Researcher: The target is Recombination activating protein 1 from Trebouxiophyceae.

Target sequence: MARQGESEEDRAARKATKKQLKAERRAVREGRPPETYGQKECDLCHQLKDLLIRCQVDKTEAWHMVCGKCWKDVSGGVVDGDDDHPLYRYGGLWKNLHRPATG

Starting minibinder: MSEEEEFDDDEMFRQLKELVERLSDEDLERVLEKIMARVRTEAAAREAKKLYYAFLRYKRGEIDEEELEDVALDNAFLFQFFDELEEEANQ

In silico complex, binder last:
Amino acid sequence: MARQGESEEDRAARKATKKQLKAERRAVREGRPPETYGQKECDLCHQLKDLLIRCQVDKTEAWHMVCGKCWKDVSGGVVDGDDDHPLYRYGGLWKNLHRPATG
Amino acid sequence: MSEEEEFDDDEMFRQLKELVERLSDEDLERVLEKIMARVRTEAAAREAKKLYYAFLRYKRGEIDEEELEDVALDNAFLFQFFDELEEEANQ
């Protein structure tokens, strides 16, 4: 589809973004991935994480990906939950497969 | 006012290793007992014990930190154990 109505400023922003993505891919190929490479956002605090817990947290029964800090709040810090968090269900641990080894 | 991330996953695992190394076998057993009191299924009990035994083997030099990390990062009880270990160390 043609990009009708795109301003010169919008075109420049799009080109800059494409250049940044290309540089990022090159860094990964050369063994210098960005620190956040492969991370996903926590559904609640929106921070990028290497480890997320898949869980249900409310009556919608929707599956969320939450970090350990937010998970503590929604679950009470217990994998199986407790009577104070009756809508919470554990659904698995997700990990970033590109995570660099710890020290 | 946005705060920097107080806690990241790499720092959590580094602190986990330090806590496991610092706490006695008796401390670790108390932590496991606290976790087991709140387990609702036999499958969850087995999963929690798997991580507990990995901590003991690590302390004894039977596995190295990479092997411990592999077990921990696949275990449902990683975050619960970290919380309980941290609490135990602060008593």

Modeller: All structures and binding changes here are computational predictions, not experimental observations.

Researcher: The first candidate puts F7L+Q80L into the binder. F7 grazes target K49, while Q80 rests on target G77 and V78 and hydrogen-bonds to the backbone of target V79. What happens?

Modeller: It scores far below the starting design, which remains the current lead. No reliable pose emerges, but leucine cannot make Q80's side-chain hydrogen bond, which may contribute.

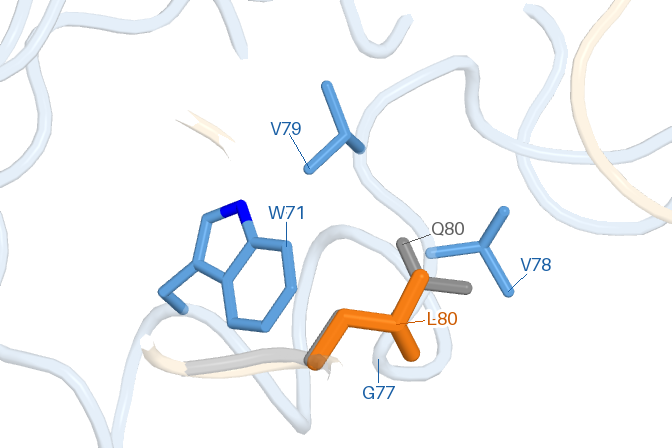
Q80L overlaid on the earlier pose, with the old side chain gray, the new one orange, and target W71, G77, V78 and V79 blue. These views use one predicted model apiece and draw its polar contacts as dashes; the text counts only contacts that most of the models share.

Researcher: And R38H+R40K+K59H? R38 lies against target V78. R40 contacts target D80, hydrogen-bonds to it through its backbone and salt-bridges to target D83. K59 has no stable contact.

Modeller: This scores below the current lead and is dropped. Its placement on the target is uncertain, so contacts cannot explain why.

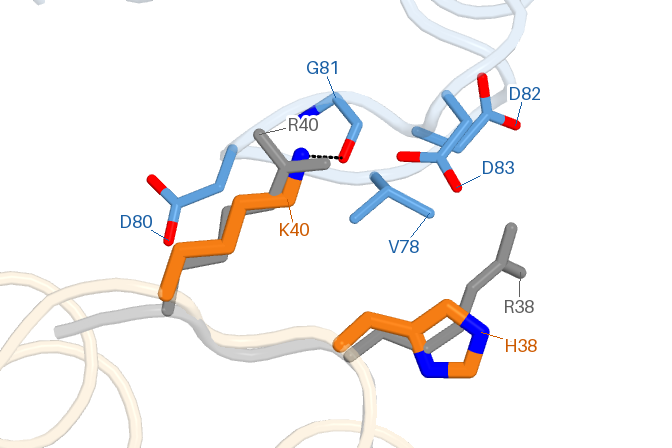
R40K and R38H near target V78, D80, D82 and D83.

Researcher: What about D83N+E87K, in helix 5? The binder's D83 salt-bridges to target K72, and E87 has no steady partner.

Modeller: The pair scores above the current lead and replaces it. N83 still touches target K72, without the salt bridge, and K87 engages nothing. Removing negative charge from an acidic binder may help, but the contacts don't explain the gain.

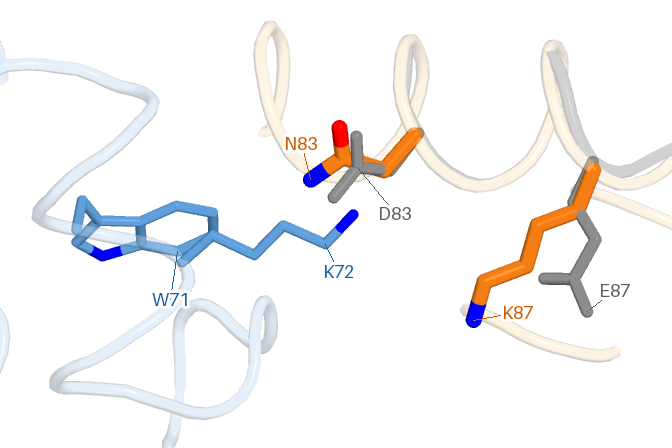
D83N and E87K with target W71 and K72.

Researcher: Next is R40K+A44T. R40, in a loop, still meets target D80 and D83, while A44 in helix 3 just brushes target D80.

Modeller: It scores above the current lead, so both mutations are kept. K40 retains the contact and backbone hydrogen bond with target D80 but loses the salt bridge. T44 now sits against that aspartate and hydrogen-bonds to it. A hydroxyl suits such a polar partner and plausibly helps, though it is not tested alone.

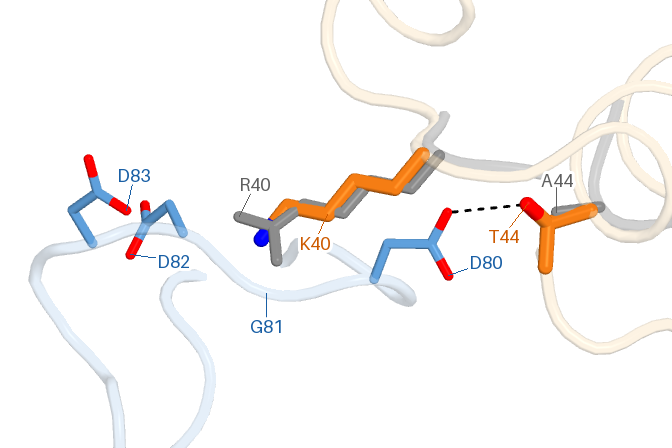
R40K and A44T beside target D80, G81, D82 and D83.

Researcher: How does L73Q+N83H fare? L73 in helix 4 leans on target L51, and N83 lightly touches target W71 and K72.

Modeller: It scores about level with the current lead, which stays. Q73 shifts to target K95, which binder D74 also comes to rest against, and H83 hydrogen-bonds to target K72. These gains may offset the lost hydrophobic contact.

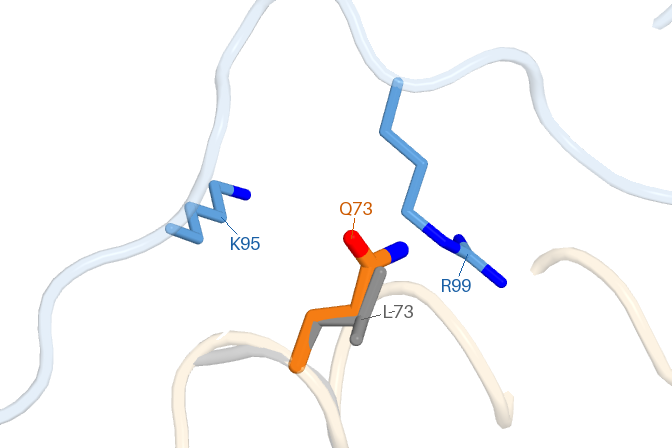
L73Q near target K95 and R99, with the old binder overlaid on the new pose.

Researcher: Consider K34R+L73F+L78I+F79H. K34 has no lasting contact, L73 touches target L51, and L78 skims target L51 and L93. F79 sits against target L51, I53, G68, W71 and L93.

Modeller: Scoring above the current lead, this candidate takes over. F73 spans target L51 and R99, and I78 settles onto target L51. H79 keeps its predecessor's partners except target L93, while R34 has none. Better coverage of the hydrophobic strand residue L51 on the target is a likely reason, but no single mutation can be credited.

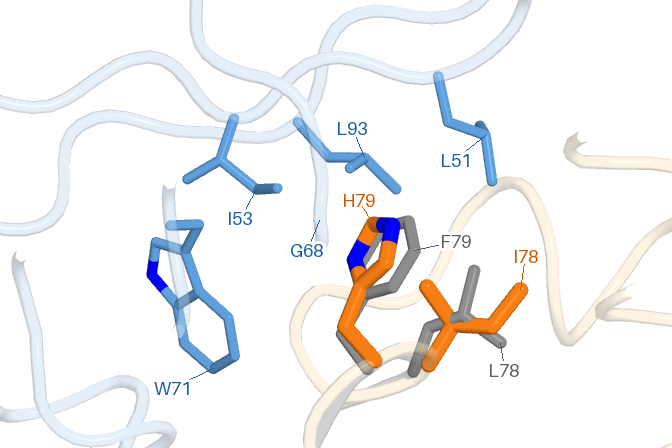
F79H and L78I with target L51, I53, G68, W71 and L93.

Researcher: What of R38F+F77G+Q80R? R38 touches target V78, F77 covers target V79, and Q80 engages the target loop from G77 to V79.

Modeller: That scores far below the current lead and is discarded, with no dependable pose. Glycine removes a hydrophobic ring and loosens the backbone, and arginine may fit poorly in glutamine's place, but both explanations are conjecture.

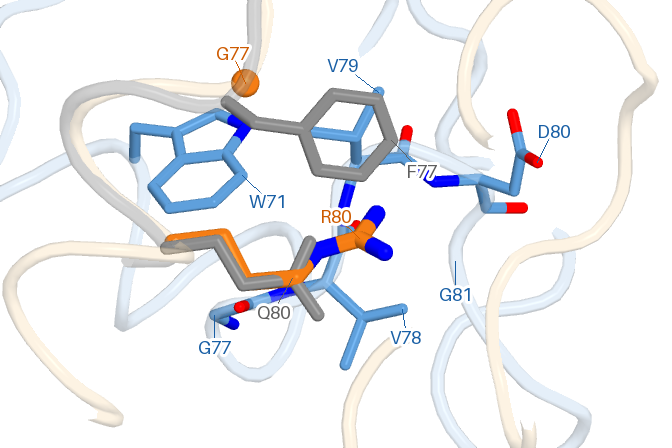
Q80R and F77G overlaid on the earlier pose, near target W71 and G77 through G81.

Researcher: Then M12I+F73D+N83Q? M12 grazes target L51, F73 lies across target L51 and R99, and N83 meets target K72.

Modeller: The current lead stays, as this scores far below it. I12 has no steady contact and D73 only glancing ones, though Q83 adds a hydrogen bond to the backbone of target G77. Binder F7, E69 and I78 lose interactions with target K49, R99 and L51, respectively. Swapping a ring for a charge beside leucine may unsettle the whole patch.

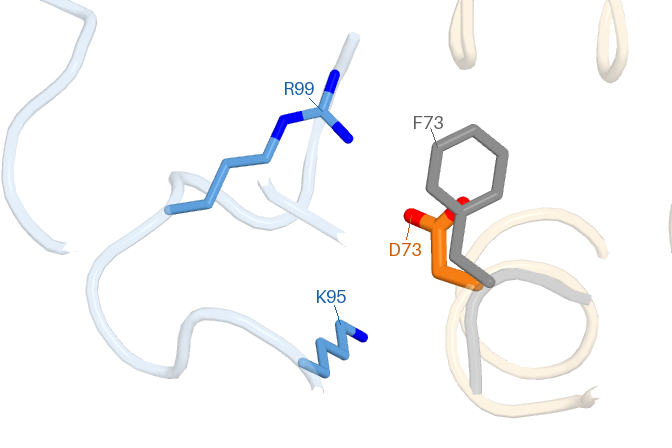
F73D near target K95 and R99, with the old binder overlaid on the new pose.

Researcher: How about D8S+R38H+D64S? D8 brushes target K49, R38 in helix 2 rests on target V78, and D64 has no regular partner.

Modeller: This one scores above the current lead and is carried forward. The mutated positions keep much the same contacts, but binder D9 gains a salt bridge to target K49. Removing the neighbouring acid may free D9 to pair with it, or lower overall negative charge may help.

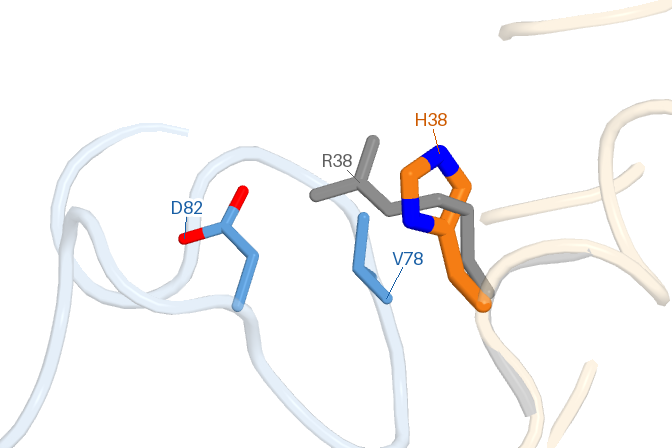
R38H beside target V78 and D82.

Researcher: Take H38L+K40Q+E66D+A76E. H38, K40 and A76 contact target V78, D80 and Y90, respectively, while E66 has no stable contact.

Modeller: It scores below the current lead and is set aside. L38, Q40 and E76 keep those partners, and D66 grazes target T102. However, binder positions 40 and 44 both lose their hydrogen bonds to target D80. That may outweigh new contacts elsewhere, such as binder F13 against target L51 and R99.

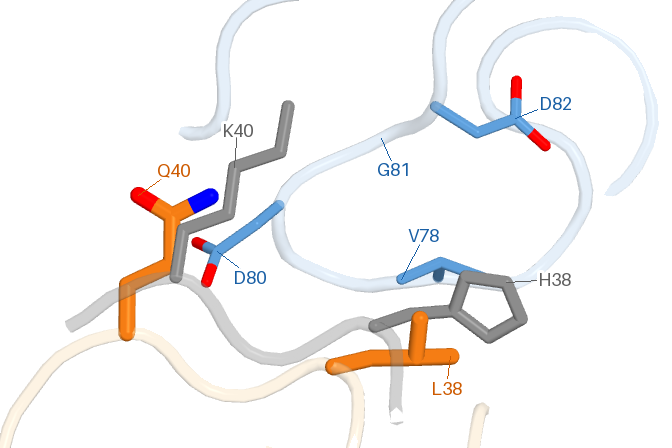
K40Q and H38L with target V78, D80, G81 and D82.

Researcher: And E6K+E66G? E6 only skims target Q47, and E66 holds nothing steadily.

Modeller: The result is roughly a tie, so the current lead stands. Neither new residue makes a lasting contact, suggesting these positions contribute little to the interface.

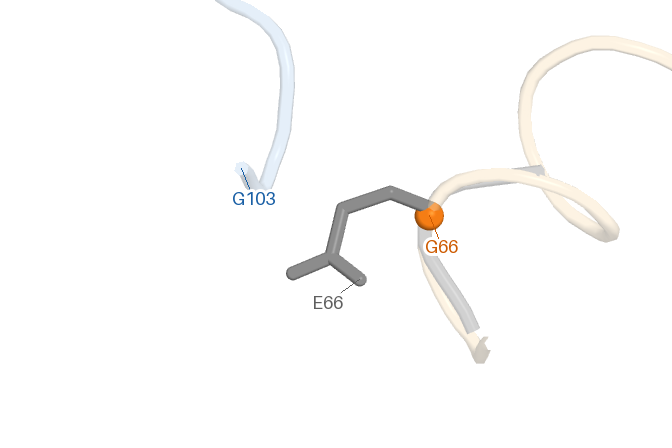
E66G with target G103.

Researcher: What happens with E5D+D10G+E66D+I78A? E5 touches target K69, and D10 salt-bridges to target R99 while close to the like charge of target D50. E66 is unengaged, and I78 rests on target L51.

Modeller: It scores far below the current lead and is not kept. None of the new residues holds a contact, and binder D9 loses its bridge to target K49. The shorter side chains probably give up both charge pairing and hydrophobic cover, and glycine may weaken helix 1.

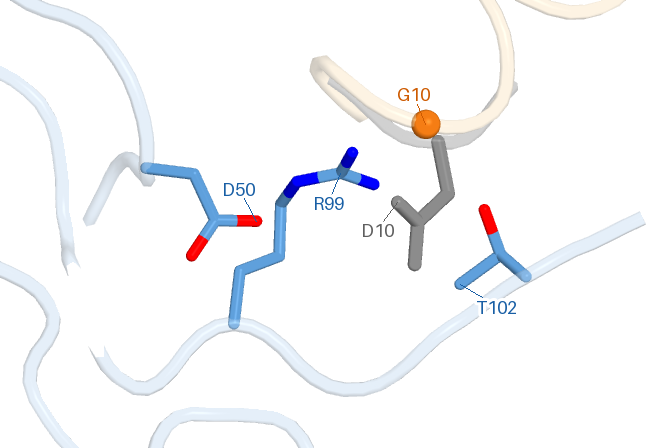
D10G near target D50, R99 and T102.

Researcher: Now H38M+N83L. H38 sits on target V78, and N83 on target K72.

Modeller: This scores on a par with the current lead, which is retained. Both replacements keep the same partners, so these contacts seem to tolerate polar or nonpolar side chains.

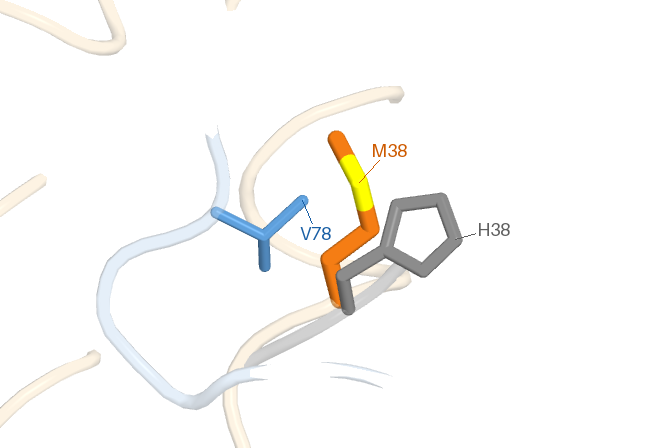
H38M beside target V78.

Researcher: What about D9Y+K40Y+F73D? D9 bridges to target K49 and hydrogen-bonds to the backbone of target D50 and L51. K40 engages target D80, and F73 covers target L51 and R99.

Modeller: Together they score far below the current lead and are dropped. Y9 touches target L51 and K95 without aspartate's polar bonds, Y40 keeps only its backbone hydrogen bond, and binder F7 loses its bond to target K49. D73 salt-bridges to target K95, apparently too little compensation.

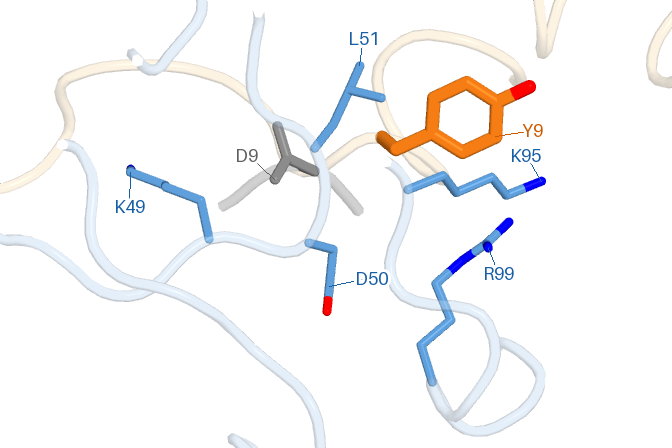
D9Y among target K49, D50, L51, K95 and R99.

Researcher: And F7Y+E69A+F73H? F7's backbone hydrogen-bonds to target K49, E69 salt-bridges to target R99, and F73 contacts target L51 and R99.

Modeller: The candidate scores far below the current lead, which holds. Y7 preserves the backbone bond, but A69 and H73 both let go of target R99, with H73 keeping target L51. Binder D9's salt bridge and I78's contact also disappear. Releasing the arginine is a plausible cause, since it suits both an acid and an aromatic face.

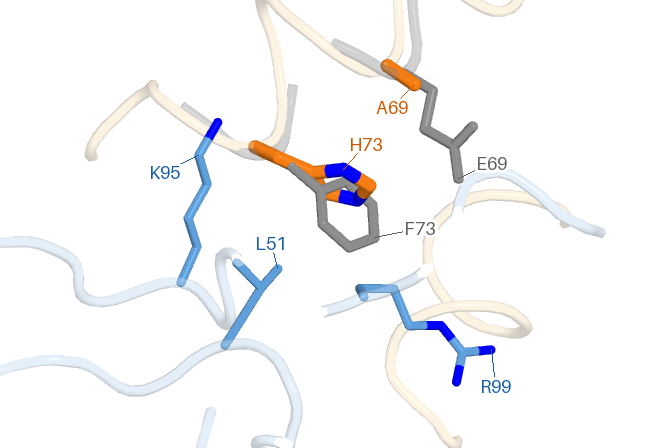
F73H and E69A with target L51, K95 and R99.

Researcher: How does D10E+F77L do? D10 pairs with target R99 near target D50, and F77 lies on target V79.

Modeller: It scores about even with the current lead and is not adopted. E10 has no steady contact and L77 only grazes target V79, while binder T41 gains a backbone hydrogen bond to target D80. That bond and reduced repulsion from target D50 may balance the losses.

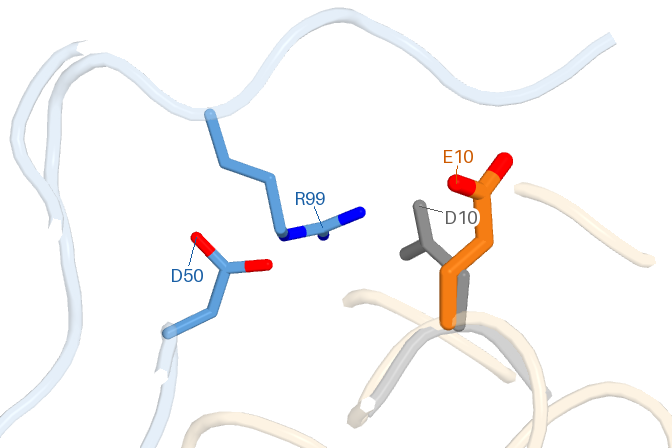
D10E near target D50 and R99.

Researcher: What of S8D+D9R+Q80T? S8 brushes target K49, D9 engages target K49 through L51, and Q80 lies along target G77 through V79.

Modeller: This scores far below the current lead and is discarded. D8 sits near target D50 and R9 near target R99, both like-charge pairings. The bonds made by binder D9 and F7 vanish, and T80 hydrogen-bonds to the backbone of target G77 instead of V79. Repulsion and lost anchoring probably both contribute.

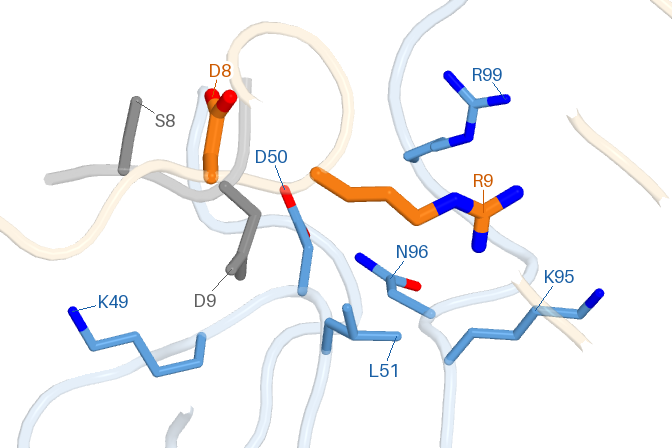
D9R and S8D with target K49, D50, L51, K95 and R99.

Researcher: Which design is best overall?

Modeller: The one reached with D8S+R38H+D64S, which also carries D83N+E87K, R40K+A44T and K34R+L73F+L78I+F79H. It scores far above the start, with a confidently predicted interface.

Its sequence: MSEEEEFSDDEMFRQLKELVERLSDEDLERVLERIMAHVKTEATAREAKKLYYAFLRYKRGEISEEELEDVAFDNAFIHQFFNELEKEANQ

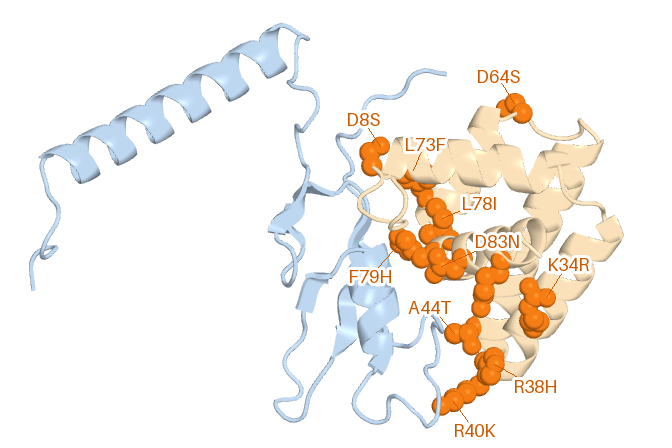
The final complex, with the target pale blue, the binder pale orange and side chains that differ from the start as orange spheres.

Researcher: So what does this target want from a binder?

Modeller: The mutations come in groups, so individual roles are inferred. The predictions favor covering target L51 and its neighbours with ring-bearing or hydrophobic side chains, here binder F73, I78 and H79. Around that patch they favor acids facing basic residues: binder D9, E69 and D74 against target K49, R99 and K95, respectively. The aspartate at binder position 9 also hydrogen-bonds to the target backbone.

Along the target loop from G77 to D80, they favor hydrogen bonds from binder Q80, T44 and the backbone of K40. Binder positions 38 and 83 accept varied side chains, and shedding some peripheral acids accompanies gains.

The predictions argue against replacing binder D9 or Q80, putting aspartate at position 73, or trimming E69, F77 or I78 to a tiny residue. Every candidate with one of those changes scores far below the lead it comes from.